Biochemist: The target is a glycosyltransferase from Bacillota, with this sequence: MRKLKILFITKDFSNHLVKDSYYFSNELSKITDLVLWHKSGNIREILNYLKFKPDFILLNDMRPTRCPKITGLSRLNIPFGIIMHDLHYRPSDRIKFVRDNNVKYIFSIYRDEFYRRFPNLKNRMYWIPHFIDPNTFKDYGLPKTINYLMMGAIASTYPLRTKMLSVMRTEPGFVYHKHPGYRNIVNPKEFAGETYAKEINRSKIFLTDGLIYHYPVMKYYEVLGCNTLLLAPKSKELTDLGFISGKHFVSVNRKDFLQKSRYYLTHEKERKEISKNGFEMVHFKHSAAQRALQFVQMVEKILKK

The starting minibinder is: MSLAEKMEKERKELIKLFKSGKIKNEKDLEAFIEEVEKKLGGSESYIPYLRDYFTLLFKYLKRR

In silico complex, binder last:
Amino acid sequence: MRKLKILFITKDFSNHLVKDSYYFSNELSKITDLVLWHKSGNIREILNYLKFKPDFILLNDMRPTRCPKITGLSRLNIPFGIIMHDLHYRPSDRIKFVRDNNVKYIFSIYRDEFYRRFPNLKNRMYWIPHFIDPNTFKDYGLPKTINYLMMGAIASTYPLRTKMLSVMRTEPGFVYHKHPGYRNIVNPKEFAGETYAKEINRSKIFLTDGLIYHYPVMKYYEVLGCNTLLLAPKSKELTDLGFISGKHFVSVNRKDFLQKSRYYLTHEKERKEISKNGFEMVHFKHSAAQRALQFVQMVEKILKK
Amino acid sequence: MSLAEKMEKERKELIKLFKSGKIKNEKDLEAFIEEVEKKLGGSESYIPYLRDYFTLLFKYLKRR
Repeated sequence: MRKLKILFITKDFSNHLVKDSYYFSNELSKITDLVLWHKSGNIREILNYLKFKPDFILLNDMRPTRCPKITGLSRLNIPFGIIMHDLHYRPSDRIKFVRDNNVKYIFSIYRDEFYRRFPNLKNRMYWIPHFIDPNTFKDYGLPKTINYLMMGAIASTYPLRTKMLSVMRTEPGFVYHKHPGYRNIVNPKEFAGETYAKEINRSKIFLTDGLIYHYPVMKYYEVLGCNTLLLAPKSKELTDLGFISGKHFVSVNRKDFLQKSRYYLTHEKERKEISKNGFEMVHFKHSAAQRALQFVQMVEKILKK
Repeated sequence: MSLAEKMEKERKELIKLFKSGKIKNEKDLEAFIEEVEKKLGGSESYIPYLRDYFTLLFKYLKRR
């Protein structure tokens, strides 16, 4: 029995505030012969140094914050692909990178915005959505002492979230925590990892949105994983991922989020039923382990051609 | 033991049973899934997701 051999080229996220790539690599290593590489360089020189002949090479985006700079890809005989995170980040540079490096395989976290921005690349796209680490985002059994929680960035790209903050800040038991940044952890009490998941666990209701791009952002997965009721917009992409409004979370818009927040605060049975359904769905359908196995299946299809 | 820890234990058990030859076909896999469902005490909503995960893993193991 020979494991699939993968070289994953990525920045090191093991001590980072945002650990999704770290969780993914951990699960991938359980089912593949995985080698990680964190440094910029020429791909042939890297392969010669490692003395490793991978079946597939994966780059963690073209973004410098996600992936070291790799040269020599256009002449590479080994199949390789890239993960694409936030698609609105330098879309012209993304197109140029794909062209200049002859990128045949693109693993996009977001489907609908990919189709909209890069319609000529549809046939190269493999949909690898977000996921949770179920050892971090779980039900800790904590008392829910926060009525309404919001966490994350506030910017012009989050008009619904900005409206939510301005309206909800006067509601009894409302809490907001700003985003701590995209960096390595310096203070162990920052809202990252377990500390972040426990704060979500302490809330009855969590409010968020998906930017102006309507992304199925990480918070849909994380909040449901913590067995907390999520109030956030719905979309067809979310429905296709198994996030069903009224069953796994409560869909809201600019006009109804306050009324629905107040309703579900006082309707505990209904609130707990919906959060329980969402918790079960993400833990079994959208775990890092599930995503790693789906990725391996995609690579096997690629290698079969 | 958390749900995640229970699932990791069952993943390791399936791999062990496959390598030893005790699980070699879809009928054996079905029996394994049923045993896992009993251990987890999950609702019916778990069953399709459990099935999908272990089916994908089993097919991967067979190809490798």

Structural biologist: All structures here are predicted, and every binding outcome is computed from them rather than measured.

Biochemist: What does the binder replacement L57T do?

Structural biologist: Predicted affinity falls. L57, in the binder's third helix, rests against target L293. Smaller, more polar threonine probably covers that leucine poorly, though the variant cannot be placed reliably on the target.

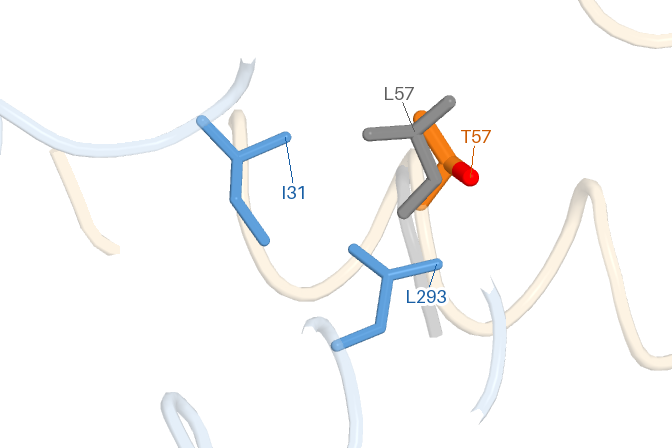
L57T near target I31 and L293, with the old side chain gray, the new one orange and target residues blue. Only one of the repeated predictions is pictured each time, with dashes for its possible hydrogen bonds; only those that persist from model to model count as bonds in the text.

Biochemist: What about E8M, in the first helix?

Structural biologist: The modelled interface deteriorates, so the start remains the working design. Binder E8 forms a salt bridge with target K30, while lying near the like-charged target E27. Methionine removes both attraction and repulsion, but without a dependable pose the cause is uncertain.

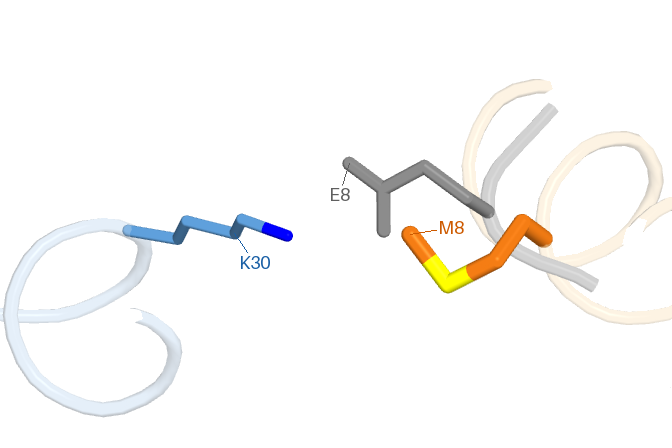
E8M beside target K30.

Biochemist: And D52E+Y53F?

Structural biologist: Predicted affinity rises, and both replacements enter the working design. Phenylalanine keeps tyrosine's packing against target A289 and Q290. Binder D52 has no consistent partner, whereas the longer glutamate just reaches target Q290 and Q294. This variant alone cannot show which replacement helps.

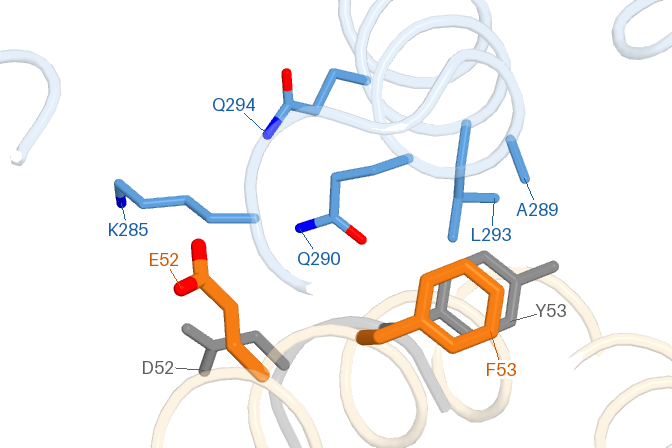
D52E+Y53F with target K285, A289, Q290, L293 and Q294.

Biochemist: How does R11N fare?

Structural biologist: Predicted affinity falls, so R11 stays. This first-helix arginine lies against target K30 despite their shared charge. Asparagine may be too short to supply that packing, although its placement is unresolved.

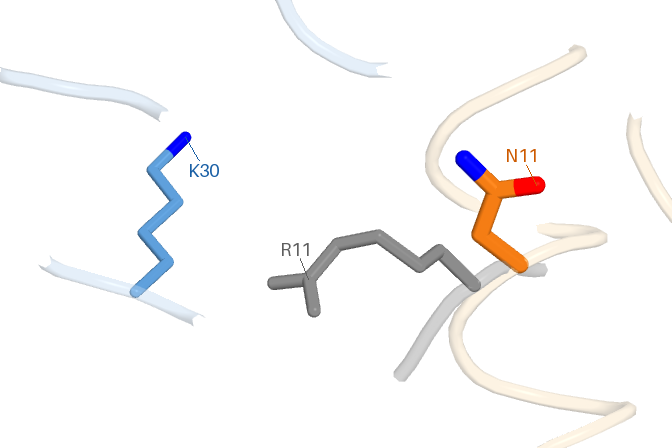
R11N beside target K30.

Biochemist: What happens with M7I+I15L?

Structural biologist: The modelled interface deteriorates, and neither is kept. Binder position 7 still meets target F284, and position 15 has no stable target contact either way. Elsewhere, binder A4, R11 and L40 lose their packing against target N135, K30 and F284, respectively, perhaps because the helices settle differently.

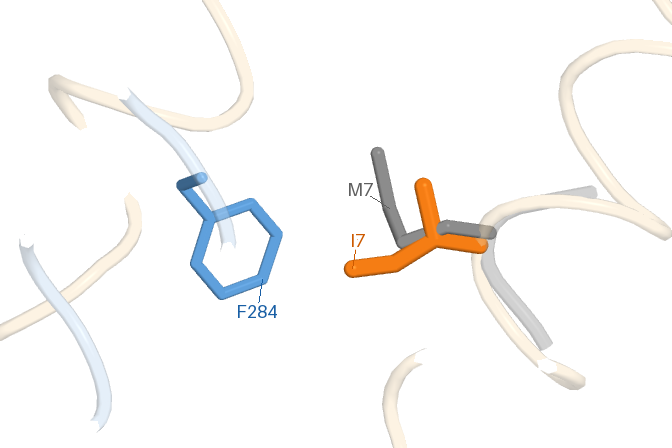
M7I beside target F284.

Biochemist: And Y49M+Y60M, in the third helix?

Structural biologist: Predicted affinity falls sharply. Binder Y49 covers target M281, F284 and K285. Binder Y60 sits against target I31, V296 and E300 and hydrogen-bonds to the I31 backbone. Methionine offers neither a broad ring nor a hydroxyl, which may explain why no reliable pose emerges. Both tyrosines stay.

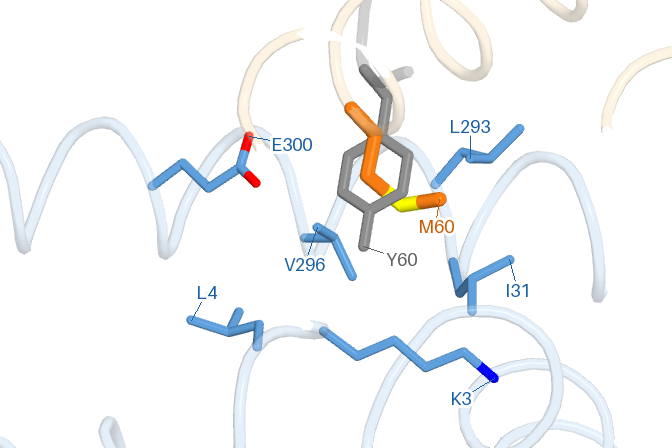
Y60M among target residues including I31, V296 and E300.

Biochemist: What comes of A4F+L57H?

Structural biologist: The modelled interface deteriorates greatly, and the pair is dropped. Binder A4 fits against target P134 and N135, where phenylalanine might be too bulky, while histidine would bring a polar ring to target L293. Either could be responsible, since the variant's position is uncertain.

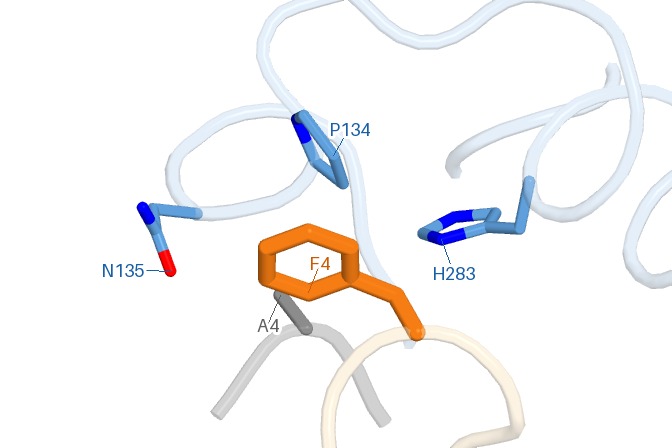
A4F with target P134, N135 and H283.

Biochemist: How about M7I+K59D?

Structural biologist: Predicted affinity rises, making this the working design. Binder I7 touches target H283 as well as F284, and binder L3 gains target E280. Binder A4 loses target N135, and binder E8 leaves target E27 and K30. Position 59 has no regular partner before or after. Since M7I also appears in a losing pair, the accompanying replacement seems to matter.

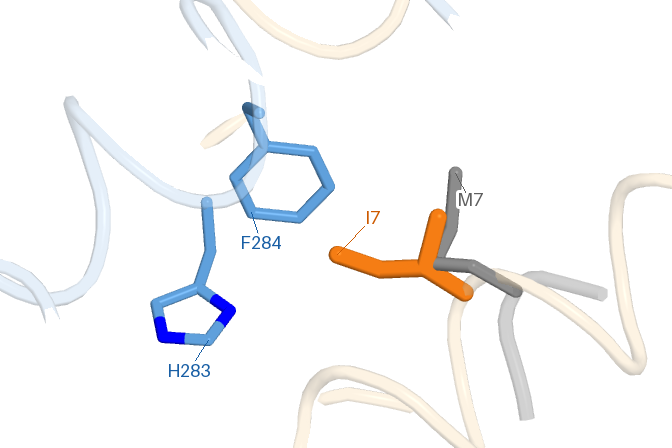
M7I with target H283 and F284.

Biochemist: What does I7L+E52S give?

Structural biologist: Predicted affinity is essentially unchanged, so the working design stands. Leucine keeps target F284 but loses H283. Binder E52, which now forms a salt bridge with target K285, gives way to a serine that only grazes target Q290. Neither lost contact appears indispensable.

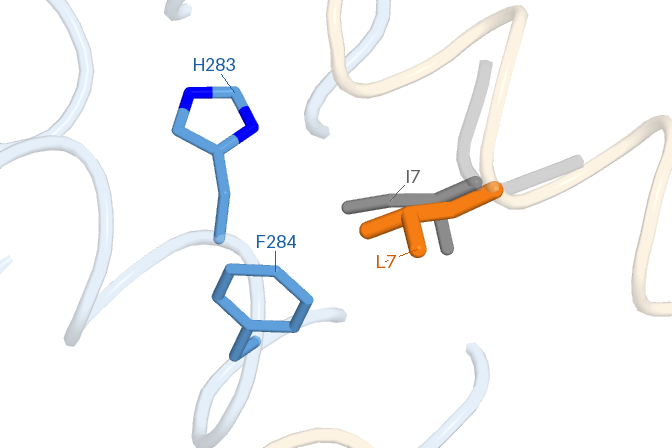
I7L with target H283 and F284.

Biochemist: And E44G?

Structural biologist: The modelled interface improves, and G44 is carried forward. Neither residue makes a lasting target contact, so contacts do not explain the gain. The position lies in the loop before the binder's third helix, where glycine's backbone freedom might ease the turn.

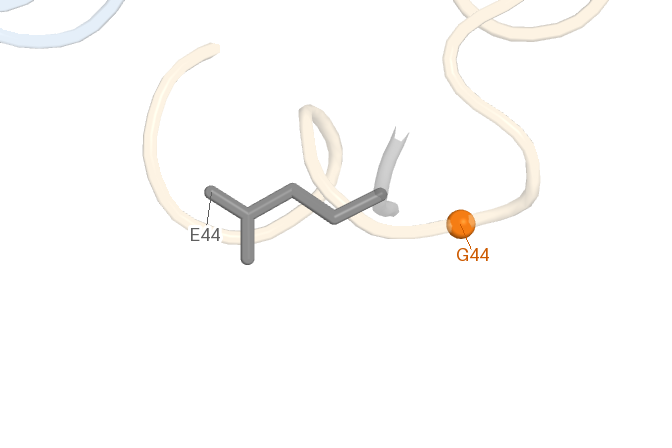
E44G, with the old binder laid onto the new pose and no target residue close enough to draw.

Biochemist: What about S20E+E34K?

Structural biologist: Predicted affinity falls, and the pair is set aside. These positions, in the binder's first and second helices, engage the target in neither version. Yet binder Y46 loses its hydrogen bond to target E280, and binder R64 its backbone hydrogen bond to target M1, suggesting an indirect effect.

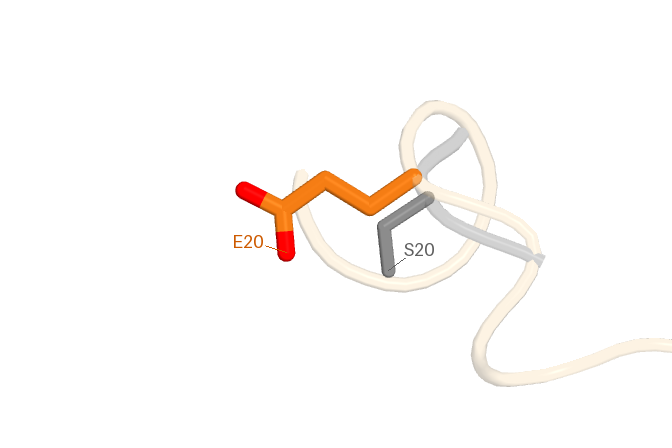
S20E, with no target residue near enough to show.

Biochemist: What does F53Y do?

Structural biologist: Predicted affinity rises, so tyrosine returns to the working design. Binder F53 at this stage contacts only target Q290, whereas tyrosine also reaches L293. That hints that D52E drives the earlier paired gain, although the surrounding sequence now differs.

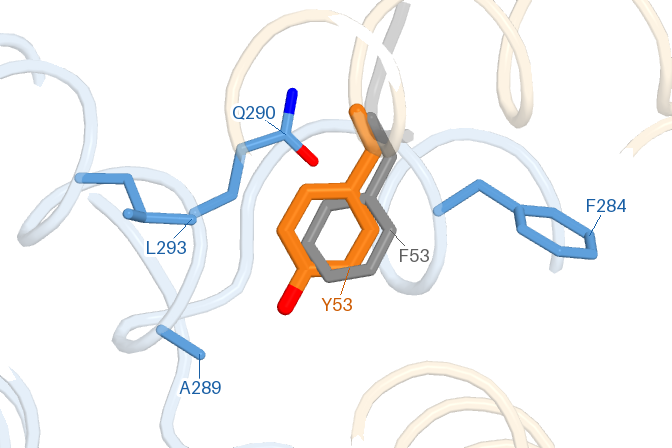
F53Y with target F284, A289, Q290 and L293.

Biochemist: How does E8Q+L57V compare?

Structural biologist: The modelled interface holds about level, and neither is adopted. Binder E8 no longer has a stable partner, and glutamine merely brushes target K30. Valine makes only faint contact with target L293. It resembles threonine in size, so remaining nonpolar may be what makes it tolerable, though the backgrounds differ.

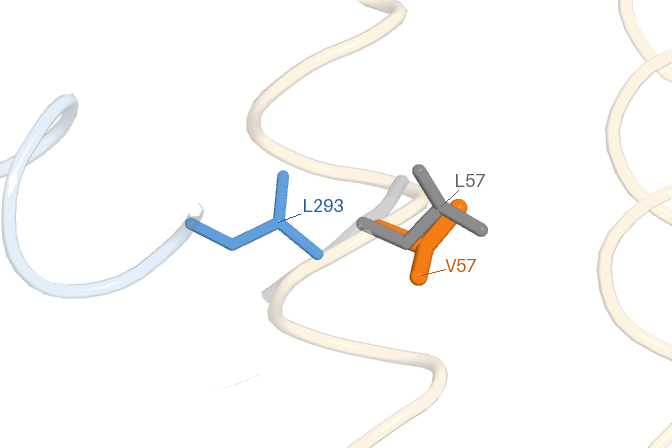
L57V beside target L293.

Biochemist: And I7M+E52D?

Structural biologist: Predicted affinity falls, so I7 and E52 remain. Methionine keeps target F284 but loses H283, and the shorter aspartate loses the bridge to target K285. Binder L3 also leaves target E280, while binder E8 regains its bridge to target K30. Because I7L+E52S gives up H283 and K285 without evident cost, those two losses are an incomplete explanation.

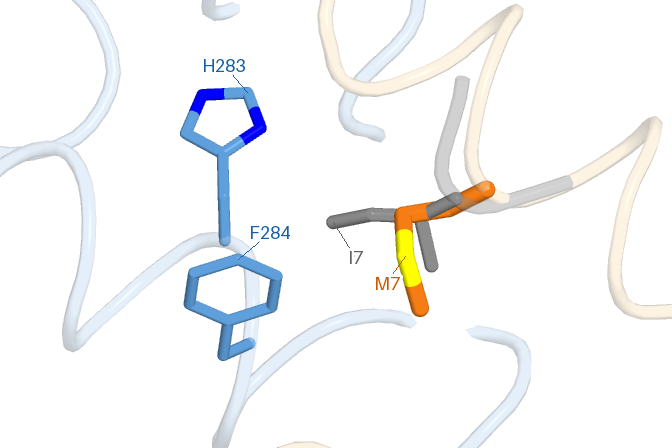
I7M with target H283 and F284.

Biochemist: What is the effect of L56E?

Structural biologist: The modelled interface deteriorates severely, and leucine is retained. From the third helix, binder L56 nestles against target L293, Q294 and Q297, whereas glutamate only skims L293 and Q297. Binder L57 also loses target L293, and binder L3 and Y46 lose interactions with target E280. New contacts, including a hydrogen bond from binder S45 to E280, do not compensate. A charge probably suits the surface around L293 poorly.

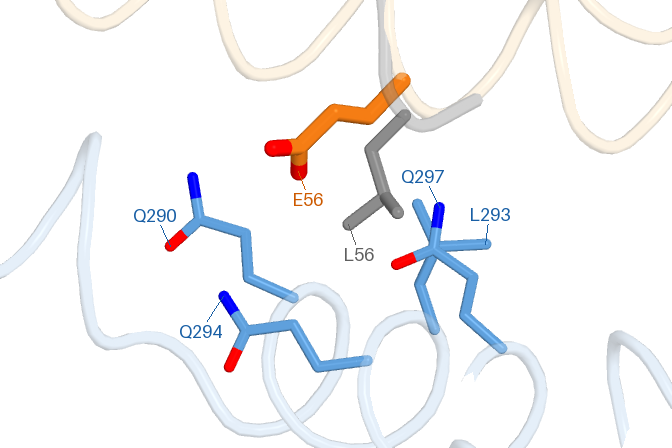
L56E with target Q290, L293, Q294 and Q297.

Biochemist: What about R63K?

Structural biologist: Predicted affinity hardly moves, and R63 stays. Lysine preserves the salt bridge from the binder's third helix to target E300 but lacks arginine's packing against target M1 and E300. The positive charge may matter more than the shape.

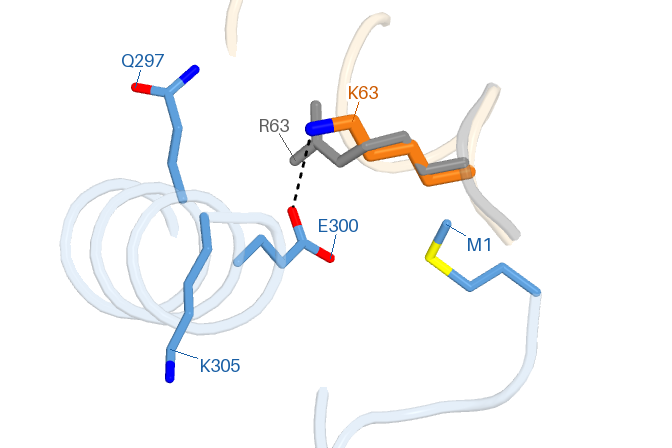
R63K with target M1, Q297, E300 and K305.

Biochemist: And L3N+L57N?

Structural biologist: Predicted affinity falls steeply, so both leucines remain. Binder L3 lies against target F279, E280, H283 and F284, and binder L57 against target L293. No trustworthy pose results. Polar amides presumably substitute poorly for hydrophobic packing, though the two effects cannot be separated.

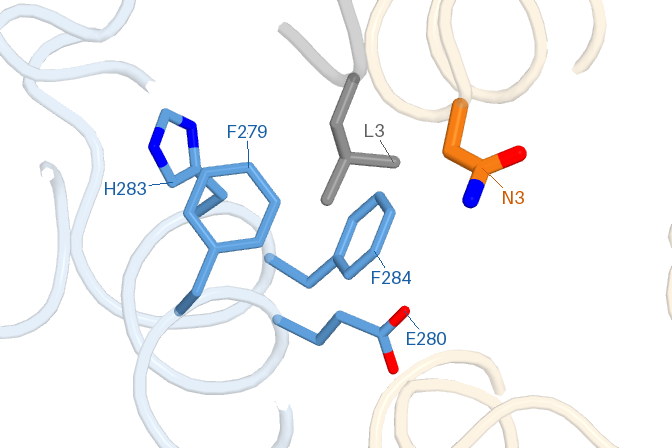
L3N with target F279, E280, H283 and F284.

Biochemist: Which design is best overall?

Structural biologist: The one carrying M7I+E44G+D52E+K59D, with a confidently modelled interface and predicted affinity far above the start: MSLAEKIEKERKELIKLFKSGKIKNEKDLEAFIEEVEKKLGGSGSYIPYLREYFTLLFDYLKRR

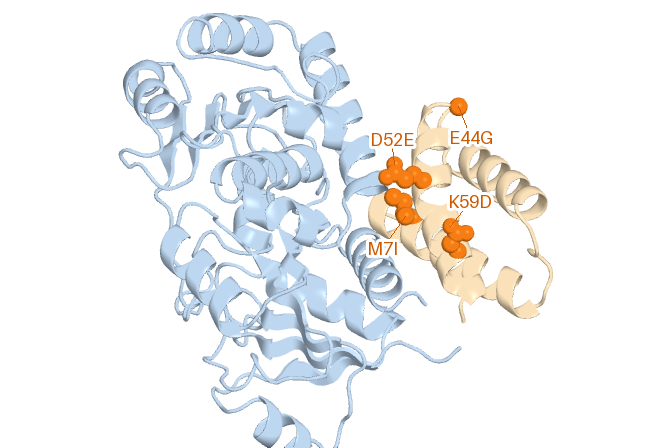
The whole final complex, with the target pale blue, the binder pale orange and side chains that differ from the start as orange spheres.

Biochemist: So what does this target want from a binder?

Structural biologist: The predictions favor nonpolar cover for target F284 and L293. Binder L3, I7, L40, Y46, Y49 and L50 gather around F284, while binder Y53, L56, L57 and Y60 surround L293. Tyrosine is preferred to phenylalanine at 53, and leucine at 7 and valine at 57 appear tolerable in the pairs tried.

Polar contacts border these patches. Binder Y46 and Y60 hydrogen-bond to target E280 and the I31 backbone, respectively, and positive side chains at binder 63 and 64 pair with target E300. Binder E52 reaches target K285, though that bridge seems dispensable. Glycine is favored at binder loop position 44.

The predictions argue against glutamate at binder 56, polar residues at 57, asparagine at 11 and, in the starting background, methionine at 8. Paired variants also counsel caution over a polar residue at 3, bulk at 4, and giving up the tyrosines at 49 and 60.